The target is the bacteriophage T5 Orf172 DNA-binding domain-containing protein.

Target sequence: MVNTAQPTSIADIAYGNVYVMTHSFFSDVIKIGCTPNDPIQHAMTLSANTIGDYTLVFSLQCKNPCNVKKQIRQYLHAKAYVNEFYQVPAEVAERLLKREALRIPMLIDV

Starting nanobody, numbered sequentially rather than by an antibody scheme: QVQLQESGGGLVQAGGSLRLSCAASGSIVSKSFVGWYRQAPGKQREFVAISIGSRTNYAGSVKGRFTISRDNAKNTVYLQMNSLEPEDTAVYYCNVFYDDPTYWGQGTQVTVSA

The predicted pose of the binder on its target:
């Protein structure tokens, strides 16, 4: 594996998934993220490239999923642990993601 | 782009101690999972230690002897290895997970003589 660190480039994902995952080493911490890809495949990719395993708990297909993630971070600021990891129950994160995603509905006739 | 460089390996007698360092070229250590893996000749790569924030977890074979820590100001991850045994002989790799992608160092050799 080539160990080339690169800056995280924030790309606007117009359509994709926002998700909640757990990590095998830290059962009380969840990751909230966004991806243009299939969330189950994304969890497998993350697990293959890091220490421990990620398990997908919840995902939601929506417009601008990284904006949804960003808004949820603002609600969870006091519960933020490190970067995109949070000390909150997965059920709380799921409810917040559903609520925030419904504010930016997937449009059929725009 | 972040680059990782391990150092601190070498030859040590059983019962001795070493401290490994992993310096990152960016200010990402405070924001990341950080960890150590090792690989002995002819064996599969083995998890050693992982840290996120104040939380840590260790492989059973090293718990109580090894300690992972970090210095966020120096953007550096450490592995303090005490009571070393010949079975700890391996190339040690640091790992930093900062969202996507994951970053690995190139490894440092630790050899523990009987």
């Amino acid at each position: 594996m080539v160990n080339t660190a690169q800056p995280t480039s924030i790309a606007d994902i117009a359509y994709g998934n926002v998700y909640v995952m757990t990590h095998s080493f830290f059962s009380d911490v969840i990751k909230i993220g966004c991806t243009p890809n299939d969330p189950i495949q994304h969890a497998m990719t993350l697990s293959a490239n890091t220490i421990g395993d990620y398990t997908l708990v919840f995902s939601l297909q929506c417009k601008n999923p990284c904006n949804v993630k960003k808004q949820i971070r603002q609600y969870l600021h006091a519960k933020a642990y490190v970067n995109e990891f949070y000390q909150v129950p997965a059920e709380v994160a799921e409810r917040l993601l559903k609520r925030e995603a419904l504010r930016i509905p997937m449009l059929i006739d725009v | 782009q972040v680059q990782l460089q391990e150092s601190g390996g070498g030859l040590v007698q059983a019962g001795g101690s070493l401290r490994l360092s992993c310096a990152a070229s960016g200010s990402i250590v405070s924001k990341s999972f950080v960890g150590w893996y090792r690989q002995a000749p002819g064996k599969q790569r083995e998890f050693v230690a992982i840290s996120i924030g104040s939380r840590t977890n260790y492989a059973g074979s090293v718990k109580g002897r090894f300690t992972i820590s970090r210095d966020n100001a120096k953007n550096t991850v450490y592995l303090q290895m005490n009571s070393l045994e010949p079975e700890d002989t391996a190339v040690y790799y640091c790992n930093v997970f900062y969202d996507d992608p994951t970053y690995w160092g190139q490894g440092t050799q630790v050899t523990v003589s009987a």

All structures and binding effects here are computed, not measured, and may be mistaken.

## Mutant 1: p.Arg55Leu

The binder's Arg55, in CDR2, lies against target Phe26, Asp28, Val29 and Tyr81, forming a salt bridge with Asp28 and hydrogen bonds to Tyr81. With p.Arg55Leu, predicted affinity goes sharply down, and the starting design remains the running best. The mutant cannot be placed reliably on the target. Leucine cannot form a salt bridge, which may be costly when nothing else compensates.

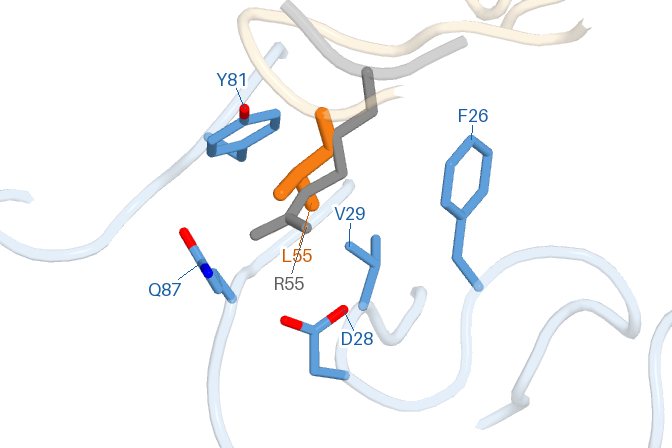
The p.Arg55Leu change beside target Phe26, Asp28, Val29 and Tyr81, with the old side chain gray, the new one orange and target residues blue. The close-ups each come from a single predicted structure, whose polar contacts are dashed; some don't hold up in repeat predictions, and the text doesn't count them.

## Mutant 2: p.Lys31Asn and p.Ile52Phe

The binder's Lys31, in CDR1, only grazes target Val82 and Asn83, while Ile52, in CDR2, nestles among Phe26, Tyr81, Val82 and Phe85. Relative to the running best, predicted binding stays about the same, and neither change is kept. The binder shifts: Phe52 keeps the same partners, Asn31 makes a backbone hydrogen bond to target Asn83, and binder Asn95 leaves target Ile51. Gains and losses may cancel.

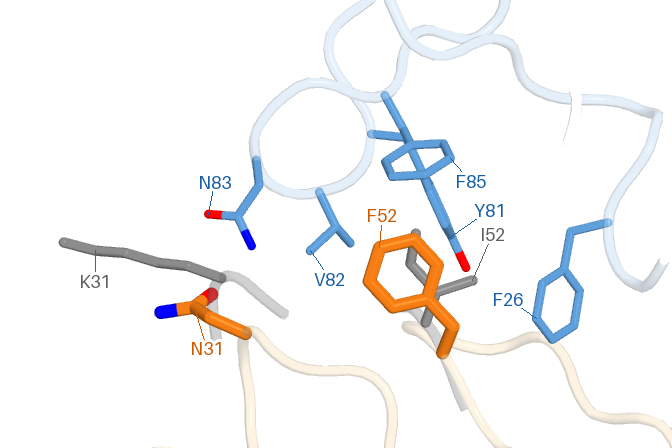
The p.Ile52Phe and p.Lys31Asn changes with target Phe26, Tyr81, Val82, Asn83 and Phe85.

## Mutant 3: p.Ile52Leu and p.Arg55Leu

Leucine replaces both binder Ile52, in the hydrophobic cluster around target Phe26, and Arg55, the partner of target Asp28. In this mutant, interaction with the target is expected to be essentially unaffected, so the running best stands.

In a shifted pose, Leu52 touches target Phe26, Val82 and Phe85, and Leu55 touches Phe26 and Tyr81. Target Ile51 trades binder Phe47 and Ile50 for Trp104. Comparison with mutant 1 suggests that Leu52 offsets the cost of Leu55, perhaps by letting the binder settle differently.

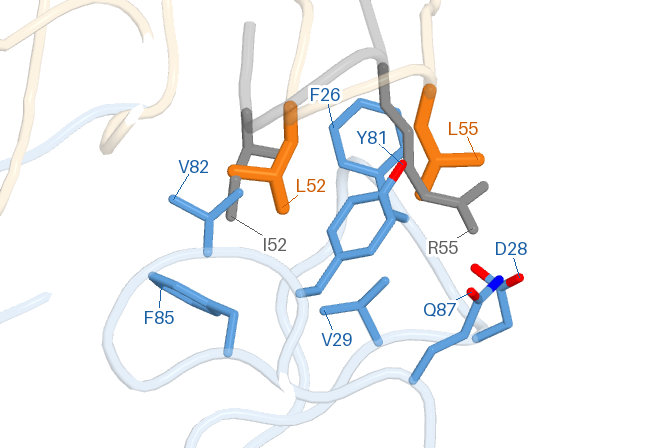
The p.Arg55Leu and p.Ile52Leu changes with target Phe26, Asp28, Tyr81, Val82 and Phe85.

## Mutant 4: p.Asn57Thr and p.Thr102Leu

Asn57, in CDR2, rests on target Phe25 and Phe26, and Thr102, in CDR3, hydrogen-bonds to the backbone of target Asn49. The calculations indicate that the pair disfavors complex formation, and it is dropped. No dependable pose emerges. Leucine lacks the hydroxyl of Thr102, but either change could be responsible.

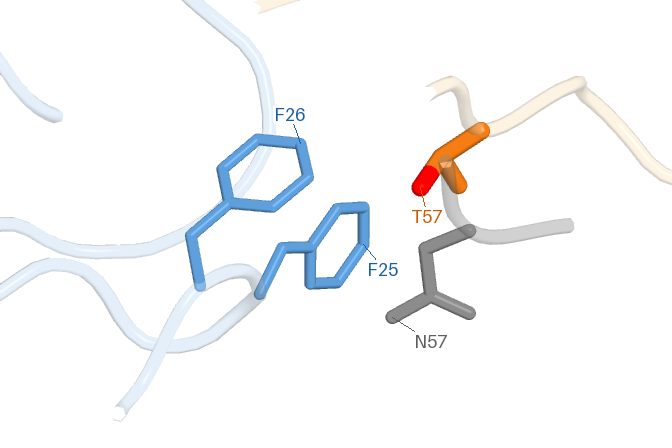
The p.Asn57Thr change beside target Phe25 and Phe26.

## Mutant 5: p.Arg55Phe

An aromatic ring replaces the binder arginine that touches target Phe26 and Tyr81 and pairs with Asp28. Taken on its own, p.Arg55Phe is predicted to disfavor binding and is not kept. Its placement is uncertain. The penalty is milder than with leucine alone, possibly because a ring better suits those aromatic neighbors.

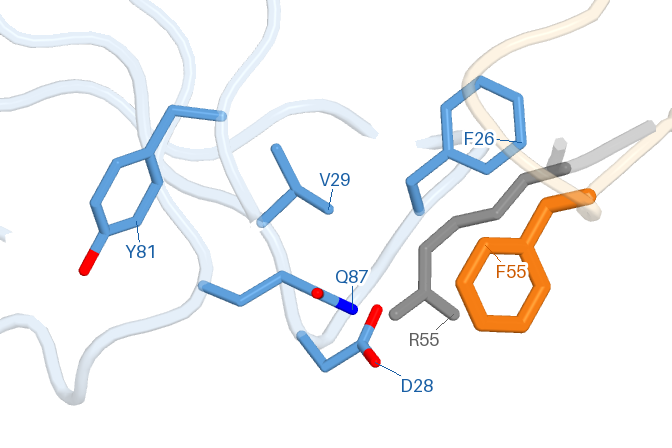
The p.Arg55Phe change with target Phe26, Asp28, Val29 and Tyr81.

## Mutant 6: p.Ile50Met and p.Arg55Ile

Ile50, in CDR2, spans target Phe25, Phe26 and Ile51, while Arg55 supplies the salt bridge to Asp28. What these changes produce is much weaker predicted binding, and both are discarded. There is no trustworthy pose to inspect. The result fits the cost of losing arginine, though methionine may contribute.

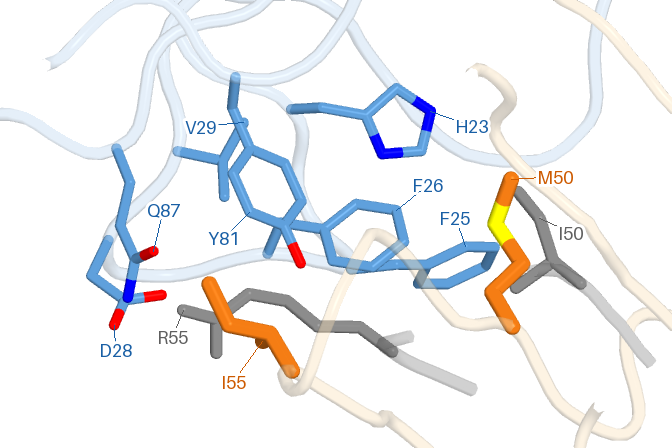
The p.Arg55Ile and p.Ile50Met changes with target His23, Phe25, Phe26, Asp28 and Tyr81.

## Mutant 7: p.Asn95Gln

Asn95, in CDR3, leans on target Ile51, and glutamine extends its amide by one carbon. Predicted affinity comes out roughly flat, so Asn95 stays. Gln95 touches target Thr50 and hydrogen-bonds to the backbones of Asn49 and Ile51. New hydrogen bonds need not bring a net gain, probably because polar groups give up bonds with water to form them.

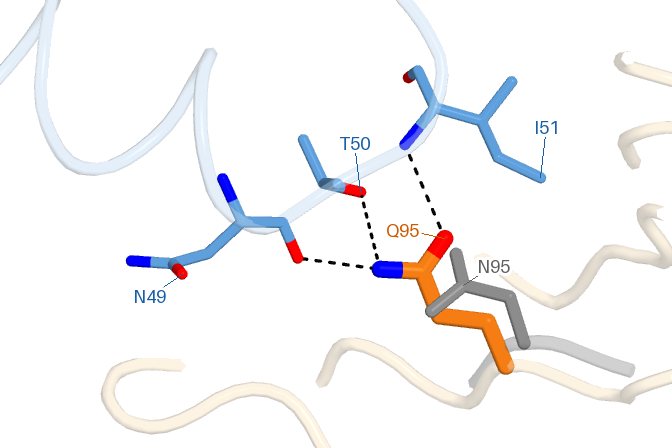
The p.Asn95Gln change beside target Asn49, Thr50 and Ile51.

## Mutant 8: p.Arg55Gly

Glycine removes the whole binder side chain that reaches target Phe26, Asp28, Val29 and Tyr81. Relative to the running best, modelled binding deteriorates greatly, and the change is rejected. The bound arrangement is unresolved, but losing both packing and charge, while loosening CDR2, is a plausible cause.

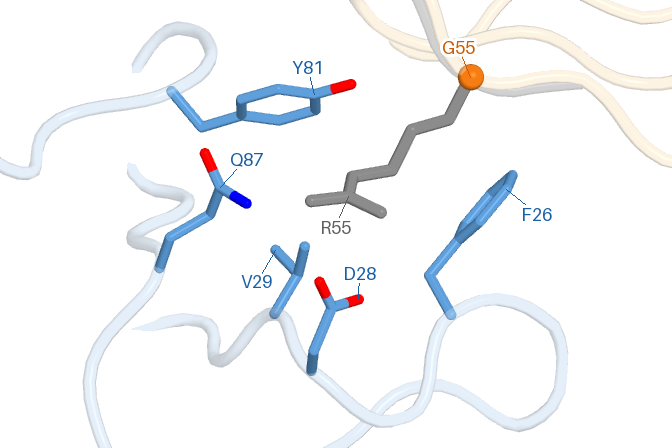
The p.Arg55Gly mutant laid onto the earlier design's pose, with target Phe26, Asp28, Val29 and Tyr81.

## Mutant 9: p.Arg55Leu and p.Pro101Lys

Leucine again replaces the binder arginine paired with target Asp28, and lysine replaces Pro101, a CDR3 residue touching target Gln6. In this mutant, interaction with the target is predicted to be strongly favored. It becomes the running best, and both changes carry forward.

Leu55 lies against target Phe26 and Tyr81, while Lys101 makes no lasting target contact. Its neighbors gain, however: binder Asp100 forms a salt bridge with target Lys31 and a hydrogen bond to His42, and binder Phe97 also reaches that lysine.

Only p.Pro101Lys separates this design from mutant 1, so it makes the difference when Leu55 is present. Removing proline's backbone constraint may let CDR3 present Asp100 better, though the added charge could also matter. Whether Leu55 improves on arginine in this setting is untested.

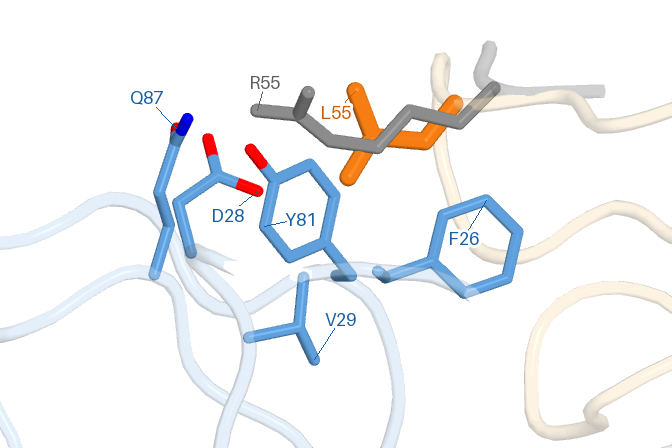
The p.Arg55Leu change with target Phe26, Asp28, Val29 and Tyr81.

## Mutant 10: p.Phe33Thr and p.Ile50Gly

Phe33, in CDR1, contacts target His23, Phe26 and Phe85, and binder Ile50 covers Phe25, Phe26 and Ile51. The calculations indicate that shrinking both strongly disfavors complex formation, and neither change is kept. Thr33 only brushes target Phe85, and Gly50 scarcely reaches Phe26. Lost hydrophobic packing is the likely cause, although the two contributions cannot be separated.

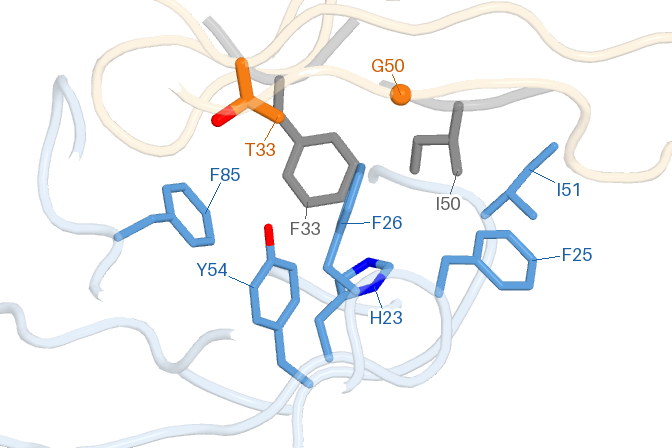
The p.Phe33Thr and p.Ile50Gly changes with target His23, Phe25, Phe26, Ile51 and Phe85.

## Mutant 11: p.Phe33Ile

The binder's Phe33 ring, set against target His23, Phe26 and Phe85, gives way to a smaller, branched hydrophobic side chain. Taken on its own, p.Phe33Ile is predicted to favor binding, and it joins Leu55 and Lys101 in the running best.

Ile33 retains only the Phe85 contact. Elsewhere, binder Asn57 leaves target Phe26, and Ser54 recovers the hydrogen bonds to target Tyr81 that it has in the starting design. Less bulk at position 33 may let CDR2 seat better, so a residue's own contacts tell only part of the story.

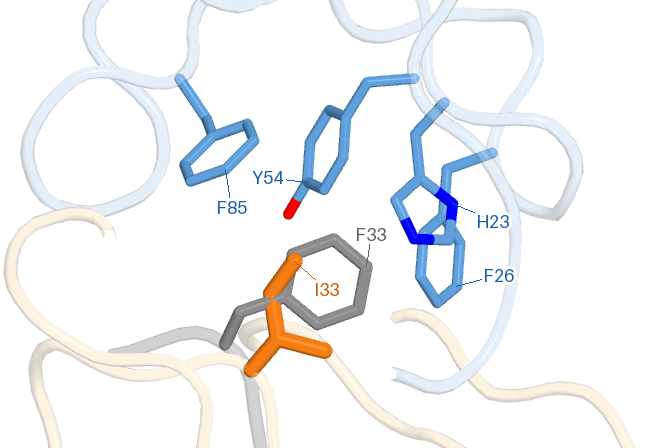
The p.Phe33Ile change with target His23, Phe26, Tyr54 and Phe85.

## Mutant 12: p.Ser32Arg

Ser32, in CDR1, makes only glancing contact with target Val82. What p.Ser32Arg produces is far weaker predicted binding, so serine stays. Arg32 merely skims target Val82 and Asn83. Binder Asn57 returns to target Phe26, and Ser54 loses its bonds to Tyr81. The long, charged side chain may unsettle the neighboring loop without finding a partner of its own.

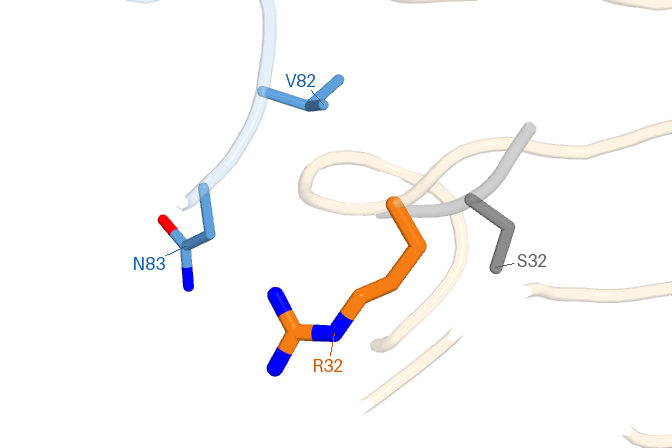
The p.Ser32Arg change beside target Val82 and Asn83.

## Mutant 13: p.Ile50Met and p.Ser54Leu

In CDR2, Ile50 sits against target Phe25, Phe26 and Ile51, and Ser54 hydrogen-bonds to Tyr81. With both replaced, predicted affinity falls steeply, and the running best holds.

Met50 keeps isoleucine's partners and adds target His23, but Leu54 only grazes Ala80. Target Tyr81 loses those hydrogen bonds and its packing with binder Ile52 and Leu55, while target Tyr54 loses binder Phe97. A loosened hold on Tyr81 may explain the decline, though neither change is tested alone.

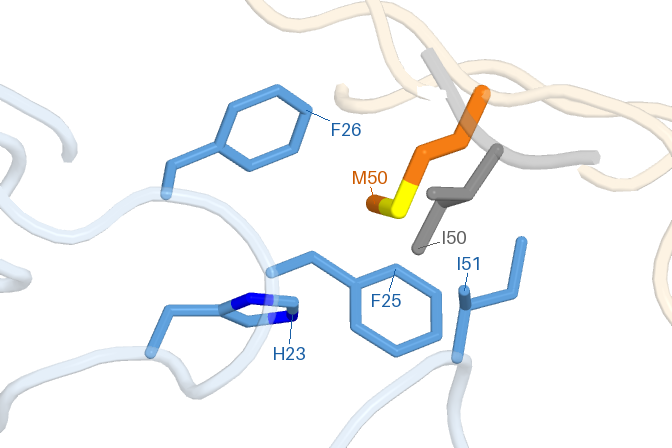
The p.Ile50Met change with target His23, Phe25, Phe26 and Ile51.

## Mutant 14: p.Phe97Tyr

Phe97, in CDR3, fits among target Leu46, Tyr54 and Phe85, and tyrosine adds just a hydroxyl. Relative to the running best, computed binding deteriorates severely, so phenylalanine stays. Tyr97 touches target Leu46 and Thr50 but leaves Tyr54 and Phe85, and binder Ser54 loses its bonds to Tyr81. This hydrophobic site probably accommodates a polar tip poorly, displacing the ring.

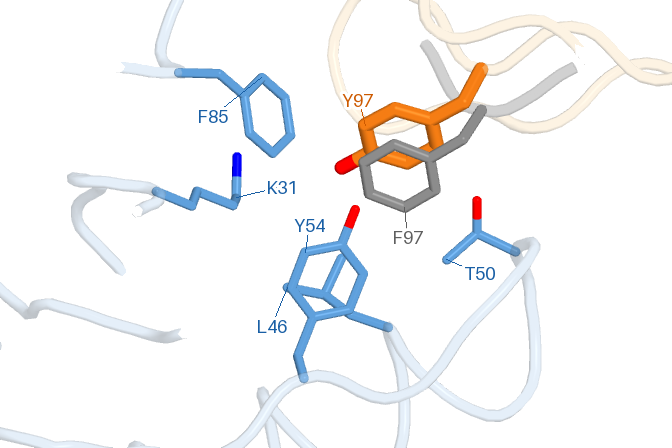
The p.Phe97Tyr change with target Lys31, Leu46, Thr50, Tyr54 and Phe85.

## Mutant 15: p.Asn95Phe

A large ring replaces the small amide of binder Asn95, next to target Ile51. Under this change, interaction with the target is expected to be disfavored, and it is set aside. Phe95 touches both target Thr50 and Ile51, so the contacts do not explain the loss.

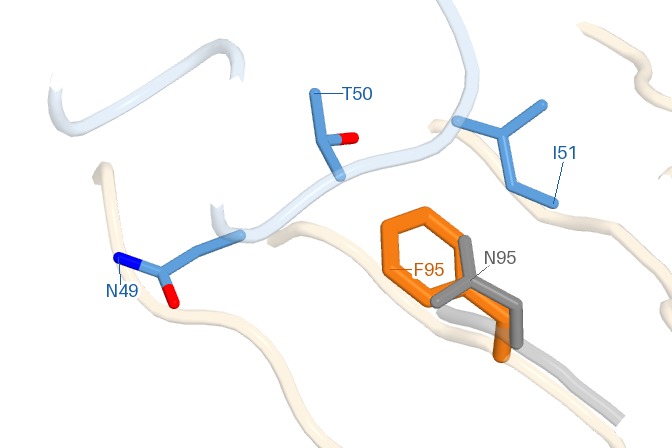
The p.Asn95Phe change beside target Asn49, Thr50 and Ile51.

## Mutant 16: p.Ile52Val and p.Phe97Tyr

Valine shortens binder Ile52, which meets target Phe26, Tyr81, Val82 and Phe85, while tyrosine replaces the Phe97 ring beside Leu46, Tyr54 and Phe85. The calculations indicate that the pair heavily disfavors complex formation, and it is dropped. No pose is reliable. Mutant 14 suggests that Tyr97 could account for the loss, leaving valine's own effect unknown.

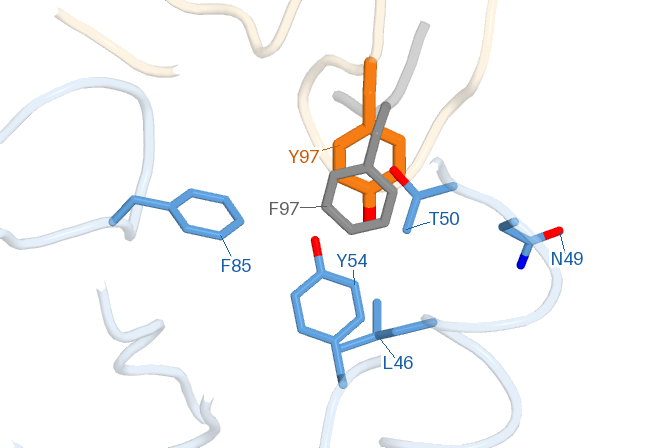
The p.Phe97Tyr change with target Leu46, Asn49, Thr50, Tyr54 and Phe85.

## Mutant 17: p.Gly35Leu and p.Thr56Gly

Gly35, in CDR1, hardly reaches target Ile51, and Thr56, in CDR2, just brushes Phe26. Taken together, the changes are predicted to disfavor binding strongly, and neither is kept. Both new residues remain marginal contacts, while binder Ile50 leaves target Ile51 and Ser54 loses its bonds to Tyr81. Bulk at position 35 or flexibility at 56 may distort the binding surface indirectly.

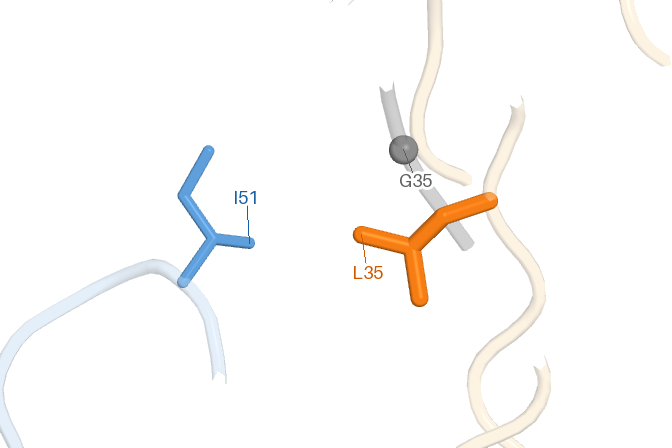
The p.Gly35Leu change beside target Ile51.

## The final design and what the target wants

The best design overall is mutant 11, carrying p.Phe33Ile, p.Arg55Leu and p.Pro101Lys. It is predicted to bind far better than the start, and its interface is modelled with moderate confidence.

Final sequence: QVQLQESGGGLVQAGGSLRLSCAASGSIVSKSIVGWYRQAPGKQREFVAISIGSLTNYAGSVKGRFTISRDNAKNTVYLQMNSLEPEDTAVYYCNVFYDDKTYWGQGTQVTVSA

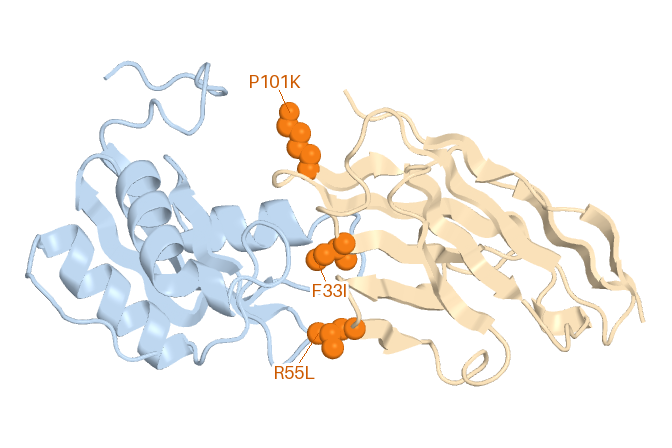
The whole final complex, with the target pale blue, the binder pale orange and the side chains that differ from the start as orange spheres.

The predictions favor a closely fitted hydrophobic surface. Binder Ile50, helped by framework Tyr37 and Phe47, covers the target patch of Phe25, Phe26 and Ile51. Binder Ile52 meets target Phe26, Tyr81, Val82 and Phe85, and leucine or phenylalanine is tolerated there in the combinations tried. Position 33 does better with isoleucine than phenylalanine, and position 97 much better with phenylalanine than tyrosine.

The favored polar contacts join binder Ser54 to target Tyr81, and binder Asp100 to target Lys31 and His42, the latter appearing with lysine in place of proline at 101. Position 55 depends on context: arginine beats every single replacement tried, yet leucine works alongside Leu52 or Lys101. Position 95 suits either amide side chain.

The predictions argue against arginine at binder position 32, phenylalanine at 95 and tyrosine at 97. They also discourage shrinking positions 33 and 50 together, and changes that pull CDR2 away from target Tyr81.